The target was a phytoene/squalene synthase family protein from Microbacteriaceae, possibly a single domain of it. Its binding site was mostly helical and combined aliphatic and aromatic side chains with several acidic ones. All structures and binding outcomes described here were computed predictions, and none was measured experimentally.

Target sequence: MSAPHPVKAAARLSLYDRVAEETASIVIRRYSTSFGLASRLLGPGVRQNVENIYALVRVADEIVDGAAEQAGMDVPGAGRVLDALERETEQAMEHGFSANLVVHAFALTAREVSFGSELTAQFFESMLMDLRHKLLDQASFERYVYGSAEVVGLMLL

Starting binder sequence: NIFDILDEEDVKKIKKLLDENPEVRYDFIKHLFYAFRLFSSGFIEEAEKELRKMLQALKDYVNQ

Predicted complex (target, then binder):
């Protein structure tokens, strides 16, 4: 059996693509039953794109305030991991591939809906600010997050 | 948490509403993403309240 050969038709995904999307779905369901259940109210295509985005956000959150700290990583170290994740994400959006399955699934969505690097830069900047405790005003954070939510909502229609 | 607010008939009606109404689907995706970002940033109670308010509003809408 040869390695999966990508089919260029819009409706067909490789085995690697499907495994990446399944990984994203597992991530959101394991970390939040409520959001996993709520996302199932959407049709399957839109649901998968929502889950692909949320899985990346969840992984970034584990760097900032979760598994990385529990492993003993300090703030500068977590910052370097977060920067590396951002770079991998940008490369996957450009090339259509990542060895990180969560990043790969996110890139599938980003390429499908033309999700630009400007929005990912906003996500990673907000996570870096959270890591460094530079967010002095919760209302400003909520306005920033809400604006990103509006863009995501429009792009996933 | 969906089963705390929505029964099976509510779920069927809401799925149909979201499938057929892009404007409602937009609001749902927007609020779901917002709630998730709050949750990821440590505002867990606020995120759960936002999600429940959204689901309750949808339930009320499909049952009027």
């Amino acid at each position: 059996m040869s390695a999966p050969h990508p089919v260029k038709a819009a409706a067909r995904l490789s085995l690697y693509d499907r495994v990446a999307e399944e990984t994203a779905s597992i991530v959101i369901r394991r970390y939040s039953t409520s959001f996993g259940l709520a996302s199932r109210l959407l049709g399957p295509g839109v649901r998968q794109n929502v889950e692909n985005i949320y899985a990346l956000v969840r992984v970034a959150d584990e760097i900032v305030d979760g598994a990385a700290e529990q492993a003993g990583m300090d703030v500068p170290g977590a910052g370097r991991v977060l920067d590396a994740l951002e770079r991998e994400t940008e490369q996957a959006m450009e090339h259509g591939f990542s060895a990180n399955l969560v990043v790969h699934a996110f890139a599938l969505t980003a390429r499908e809906v033309s999700f630009g690097s400007e929005l990912t830069a906003q996500f990673f900047e907000s996570m870096l600010m959270d890591l460094r405790h530079k967010l002095l005003d919760q209302a400003s954070f909520e306005r920033y997050v809400y604006g990103s939510a509006e863009v995501v909502g429009l792009m996933l229609l | 948490n969906i089963f705390d607010i929505l029964d099976e008939e509510d779920v069927k009606k809401i799925k149909k509403l979201l499938d057929e109404n892009p404007e409602v689907r937009y609001d749902f995706i927007k609020h779901l993403f917002y709630a998730f970002r709050l949750f990821s940033s440590g505002f867990i109670e606020e995120a759960e309240k936002e999600l429940r308010k959204m689901l309750q509003a949808l339930k009320d809408y499909v049952n009027q």

The starting design, a three-helix minibinder of 64 residues, was the first baseline. Its first helix covered target Leu41, while its second made most of the contacts.

The first candidate, L6Q/F43Y, was disfavored by the calculation. Binder position 6 had no stable contact before or after, and Tyr43 lay against target Gln138 and Phe141 just as Phe43 had. The contacts did not explain the decline.

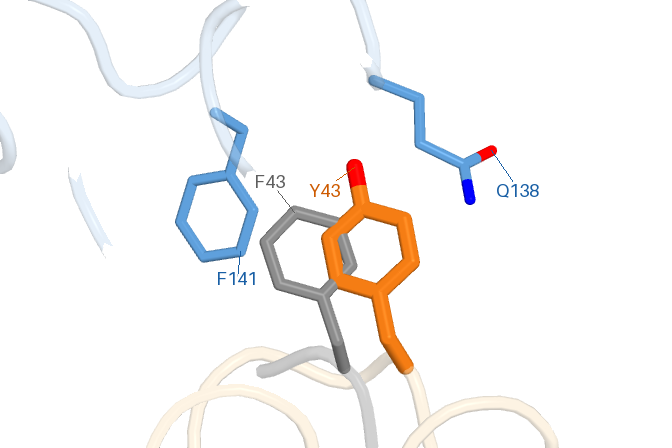
F43Y beside target Gln138 and Phe141, with the old side chain gray, the new one orange and target residues blue. In every panel, a dashed line is a polar contact in that particular model; some don't hold up in repeat predictions, and the text doesn't count them.

P22F/Y26H left predicted affinity about the same, so the baseline stayed. In the binder's second helix, Phe22 reached target Leu157, which proline had only grazed. Binder His26 lost tyrosine's contact with target Leu154 but hydrogen-bonded to the Gly153 backbone, so gains and losses may have balanced.

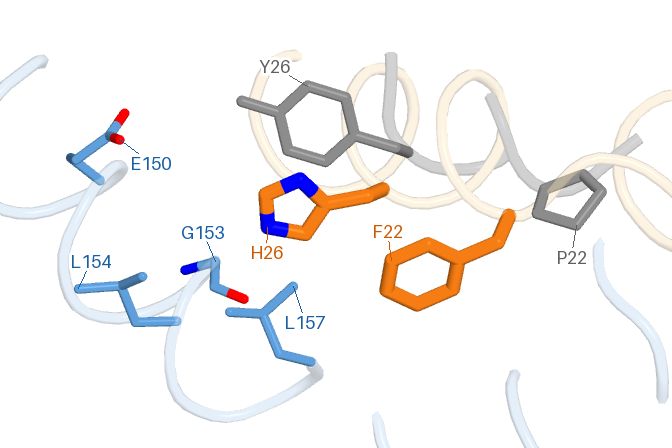
P22F/Y26H with target Glu150, Gly153, Leu154 and Leu157.

With L6F/F33L, the modelled interface deteriorated. Binder Phe33, midway along the second helix, had nestled among target Ile53, Tyr54, Ala149 and Val152, and leucine retained only Val152. Binder Phe6 merely brushed target Leu41. An underfilled pocket was the likely cause, although neither substitution was tested alone.

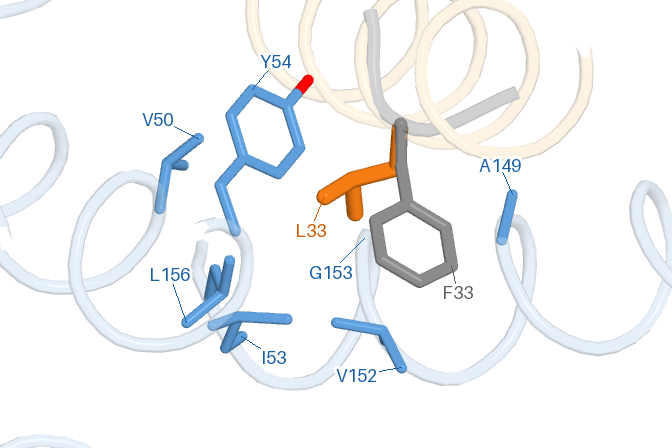
F33L among target Ile53, Tyr54, Ala149, Val152 and their neighbors.

I14R/F43N was far less likely to bind, by the model. Binder Ile14 had covered target Leu41, and binder Phe43 had met target Gln138 and Phe141. Putting charged or polar groups at both nonpolar contacts may have been costly, but the new complex could not be placed reliably enough to tell.

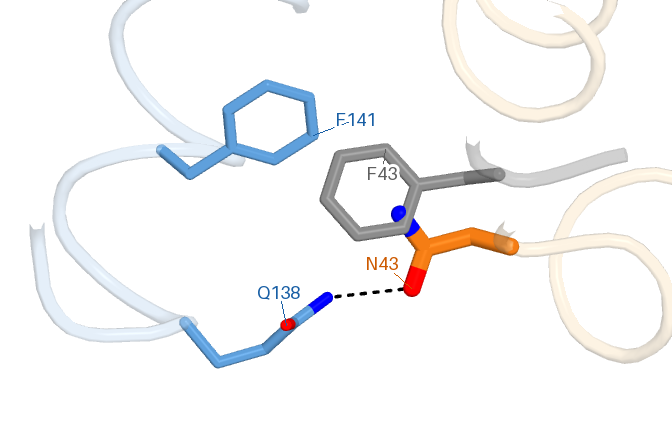
F43N with target Gln138 and Phe141.

F39H/S41K was predicted to stabilize the complex and became the baseline. Late in the binder's second helix, Lys41 kept serine's contact with target Phe141 and added salt bridges to Asp65 and Asp130. Binder His39, like the phenylalanine before it, touched the target only lightly, and binder Glu48 gained a hydrogen bond to target Ser34. A long, positive side chain plausibly suited the acidic patch, but its share of the gain was not isolated.

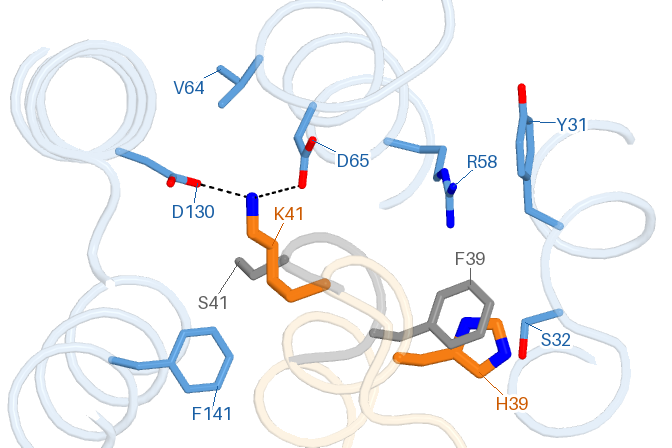
F39H/S41K with target residues including Tyr31, Arg58, Asp65, Asp130 and Phe141.

The calculation was indifferent to L32G/E48D, which was not kept. Binder Leu32 had rested on target Phe35 and Ser39, whereas glycine only skimmed Phe35 and Tyr54. In the binder's third helix, Asp48 preserved the hydrogen bond to target Ser34. Bulk at position 32 appeared dispensable.

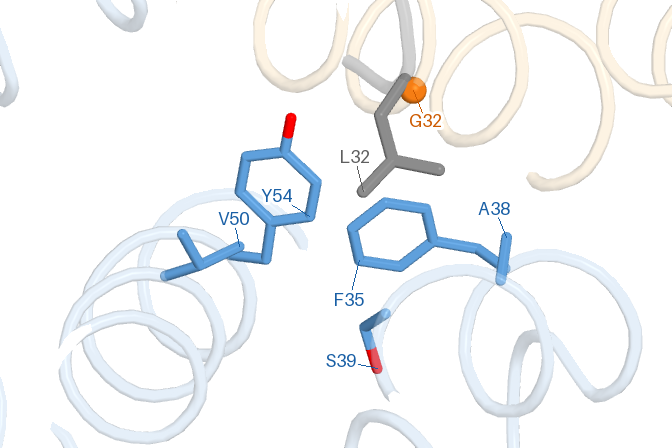
L32G near target Phe35, Ala38, Ser39, Val50 and Tyr54.

L6Y/L32F also brought no clear change in predicted affinity. Binder Phe32 extended leucine's reach to target Ala38, Val50 and Tyr54, while Tyr6 traded a faint contact with target Leu41 for one with Leu37. Binder Ile2 and Val11 lost contacts, perhaps offsetting the added packing. The baseline stood.

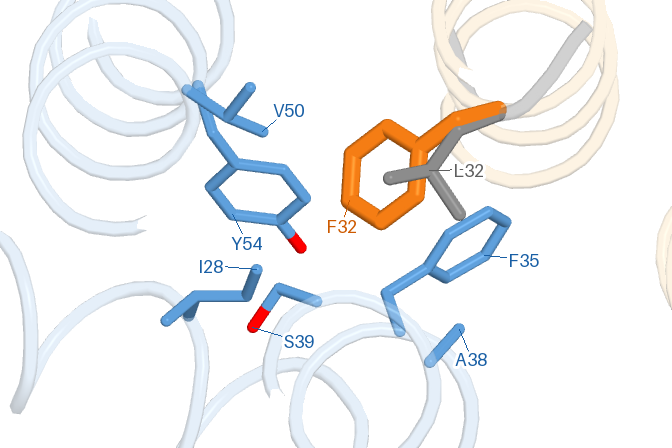
L32F with target residues including Phe35, Ala38, Ser39, Val50 and Tyr54.

R37S/K41Y was about as likely to bind as the baseline, by the model, and was set aside. Binder Arg37 gave up a salt bridge to target Asp61 and hydrogen bonds to Tyr144 and Ser148, with serine simply touching Tyr144 and Val145. Binder Tyr41 lost lysine's salt bridges but lay against target Phe141 and Tyr144. Aromatic packing may have compensated, and the salt bridges did not appear essential.

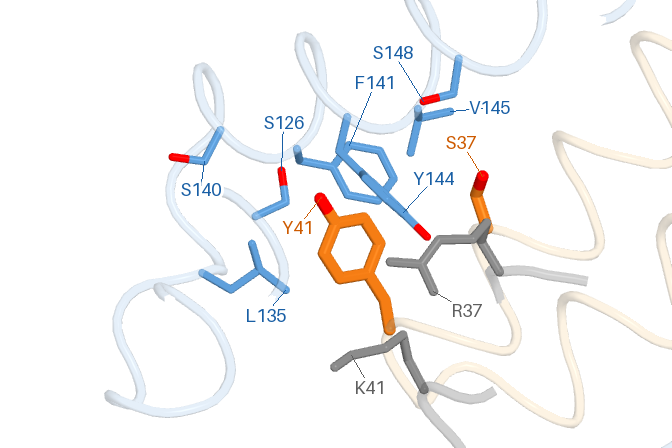
R37S/K41Y with target residues including Phe141, Tyr144, Val145 and Ser148.

Predicted affinity was lower for I29M/F43W. Binder Met29 lost isoleucine's contact with target Val50, kept Leu156, and reached Leu42, Gly153 and Leu157. Binder Trp43 added target Gln138 to the existing Phe141 contact. Elsewhere, binder Val11 left target Leu41 and binder Arg37 lost its bond to target Ser148. The larger side chains may have shifted the fit unfavorably.

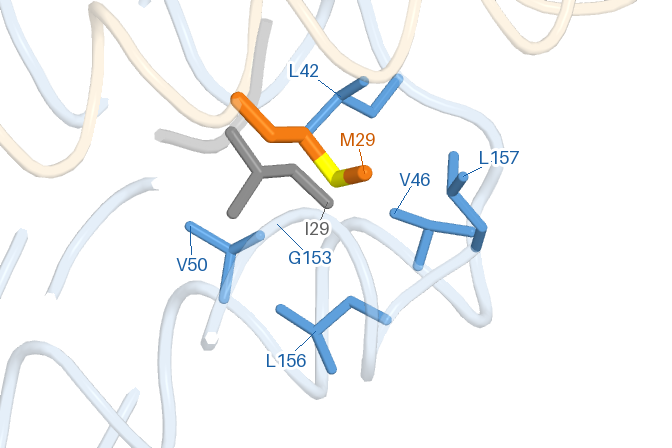
I29M with target Leu42, Val46, Val50, Gly153, Leu156 and Leu157.

F3L/Y26H improved the modelled interface and was adopted as the baseline. Near the binder's N-terminus, Leu3 kept phenylalanine's contact with target Leu37. Binder His26 exchanged tyrosine's hydrogen bond to target Glu150 for one to the Gly153 backbone, retaining Leu157 but losing Leu154. Glycine leaves its backbone accessible, which may have suited the shorter ring. However, Y26H had been neutral alongside P22F, so either F3L or the changed background could have mattered.

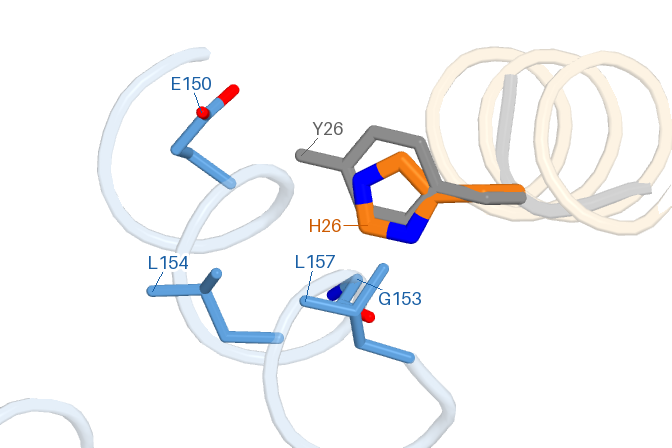
Y26H with target Glu150, Gly153, Leu154 and Leu157.

K30I/A57P was predicted to destabilize the complex. Binder Ile30 replaced lysine's salt bridge to target Glu150 with nonpolar contacts to Tyr146 and Ala149. Binder position 57 had no lasting target contact in either form. Proline lacks the backbone NH needed for helical hydrogen bonding, so it may have disturbed the third helix.

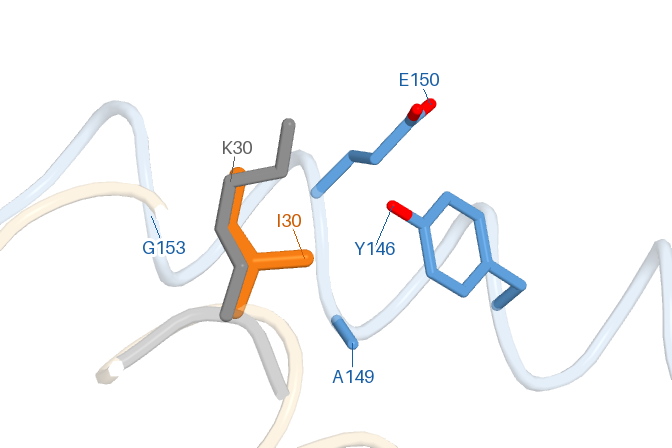
K30I with target Tyr146, Ala149, Glu150 and Gly153.

The calculation strongly disfavored I29D/F33Y. Binder Asp29 lost isoleucine's contacts with target Leu42 and Val50, keeping only Leu156. Binder Tyr33 gained a backbone hydrogen bond with target Tyr54 but no longer met Val50 or Ile53, and binder His26 lost its bond to target Gly153. Burying a carboxylate and a hydroxyl in this hydrophobic region was probably expensive, though their effects could not be separated.

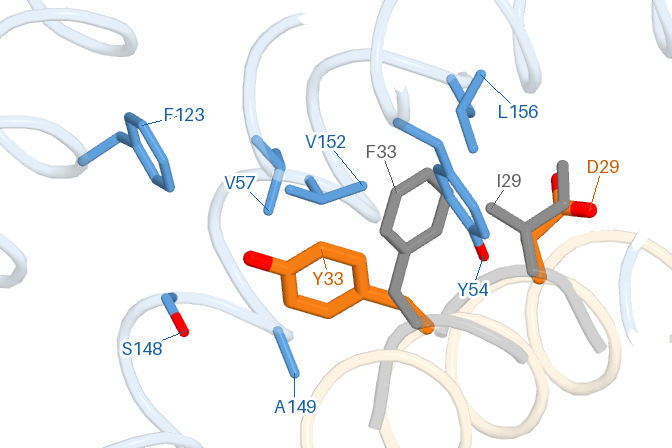
I29D/F33Y with target residues including Tyr54, Val57, Ala149, Val152 and Leu156.

K30I/S40A neither raised nor lowered predicted affinity appreciably, and the baseline remained. Binder Ile30 again gave up the salt bridge to target Glu150 and leaned on Tyr146. Binder Ala40 still touched target Asp61, without serine's hydrogen bond. Both polar interactions seemed expendable, which pointed to proline as the likelier problem in K30I/A57P.

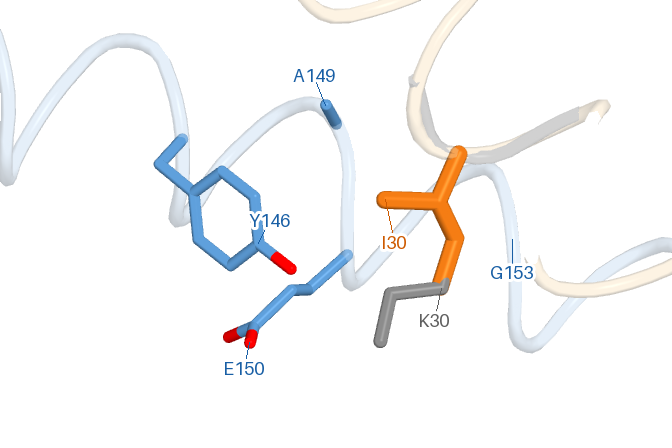
K30I beside target Tyr146, Ala149, Glu150 and Gly153.

The modelled interface was no better or worse with R37K/F43Y, which was not retained. Binder Lys37 preserved the salt bridge to target Asp61, hydrogen-bonded to Tyr144 instead of Ser148, and lost contact with Val57 and Met127. Binder Tyr43 kept target Phe141 but not Gln138. Conserving charge and aromatic character apparently sufficed here, suggesting that F43Y alone might not explain the L6Q/F43Y result.

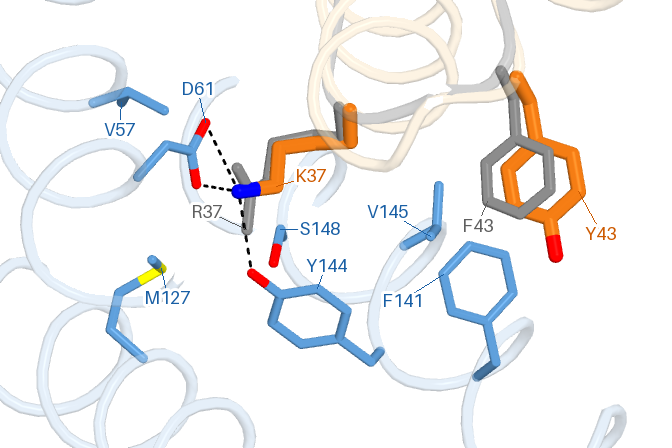
R37K/F43Y with target residues including Asp61, Met127, Phe141, Tyr144 and Ser148.

Predicted affinity was much lower with R25Y/F43L. Binder Tyr25 kept arginine's contacts with target Leu42 and Val46 and added a hydrogen bond to the Leu156 backbone, while binder Leu43 held target Phe141 but lost Gln138. Binder His26 separated from target Gly153, and binder Ile29 from target Val50. The rigid ring at position 25 may have displaced this end of the helix.

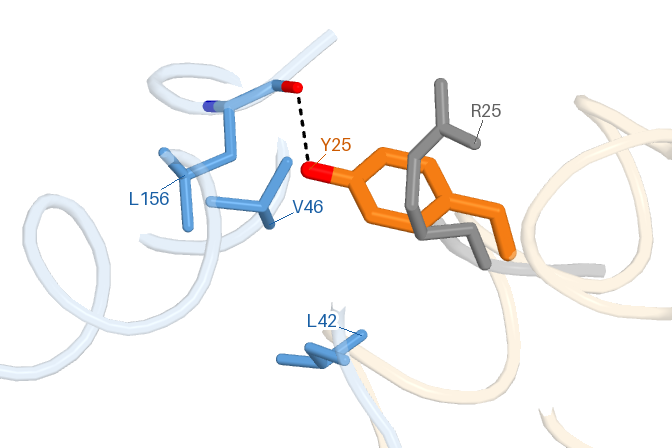
R25Y with target Leu42, Val46 and Leu156.

D10E/S40A was neutral in the calculation and left the baseline in place. Position 10, in the binder's first helix, made no persistent target contact with either acid. Binder Ala40 again touched target Asp61 without hydrogen bonding, further evidence that the serine hydroxyl contributed little.

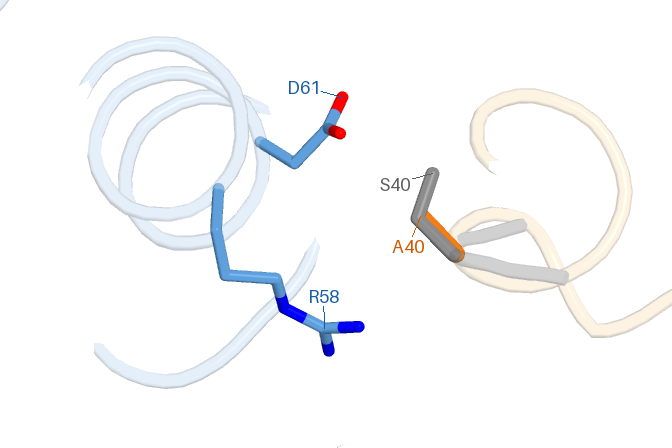
S40A with target Arg58 and Asp61.

K30I/E46R made little difference to the predicted stability of the complex and was not carried forward. Binder Ile30 traded the salt bridge to target Glu150 for contacts with Tyr146, Ala149 and Gly153. In the binder's third helix, Arg46 just reached target Glu142, where glutamate had made no stable contact. That attraction was perhaps too peripheral to help.

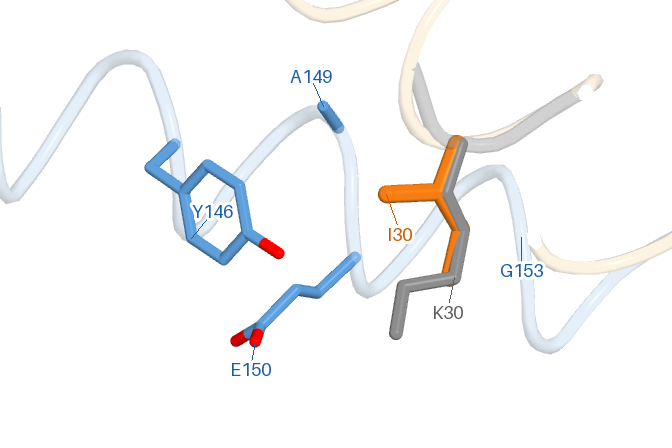
K30I near target Tyr146, Ala149, Glu150 and Gly153.

With F36H/F43L, predicted affinity stayed close to the baseline's. Binder His36 retained phenylalanine's contacts with target Phe35, Tyr54 and Arg58, lost Val57, and hydrogen-bonded to Asp61. A polar ring thus seemed acceptable where it found a partner. Binder Leu43 again kept only target Phe141, and its tolerance here made R25Y the stronger suspect in R25Y/F43L.

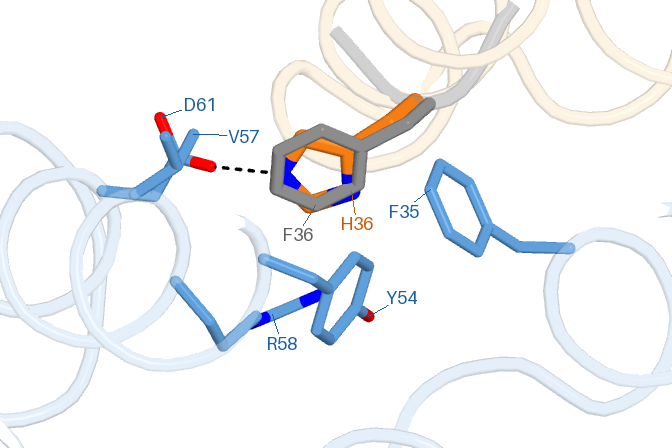
F36H with target Phe35, Tyr54, Val57, Arg58 and Asp61.

The best design overall carried F3L/Y26H/F39H/S41K. It was more likely to bind than the start, by the model, and its interface was predicted with confidence.

Final binder sequence: NILDILDEEDVKKIKKLLDENPEVRHDFIKHLFYAFRLHSKGFIEEAEKELRKMLQALKDYVNQ

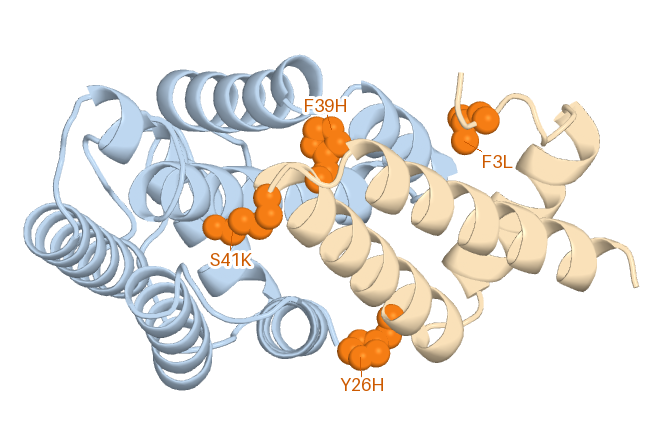
The final complex, with the target pale blue, the binder pale orange and side chains that differ from the start as orange spheres.

Because substitutions came in pairs, preferences at single positions remained inferences. The predictions favored a hydrophobic center on the binder's second helix: Ile29 against target Leu42, Val50 and Leu156, and Phe33 among target Val50, Ile53, Tyr54, Ala149 and Val152. Every candidate that altered either residue was disfavored. Around that center, the favored design covered target Leu41 with aliphatic residues including binder Ile14, placed a ring at binder position 36 against target Phe35 and Tyr54, and set a sizeable nonpolar group at position 43 against target Phe141.

Among polar contacts, the predictions favored designs with binder His26 at the backbone of target Gly153 and binder Lys41 near target Asp130, although individual salt bridges were replaceable. Binder positions 30, 32, 37 and 40 tolerated change. The calculations argued against charge at binder position 29, a smaller or more polar residue at 33, polar replacements at 14 and 43 together, tyrosine at 25, and proline within the third helix.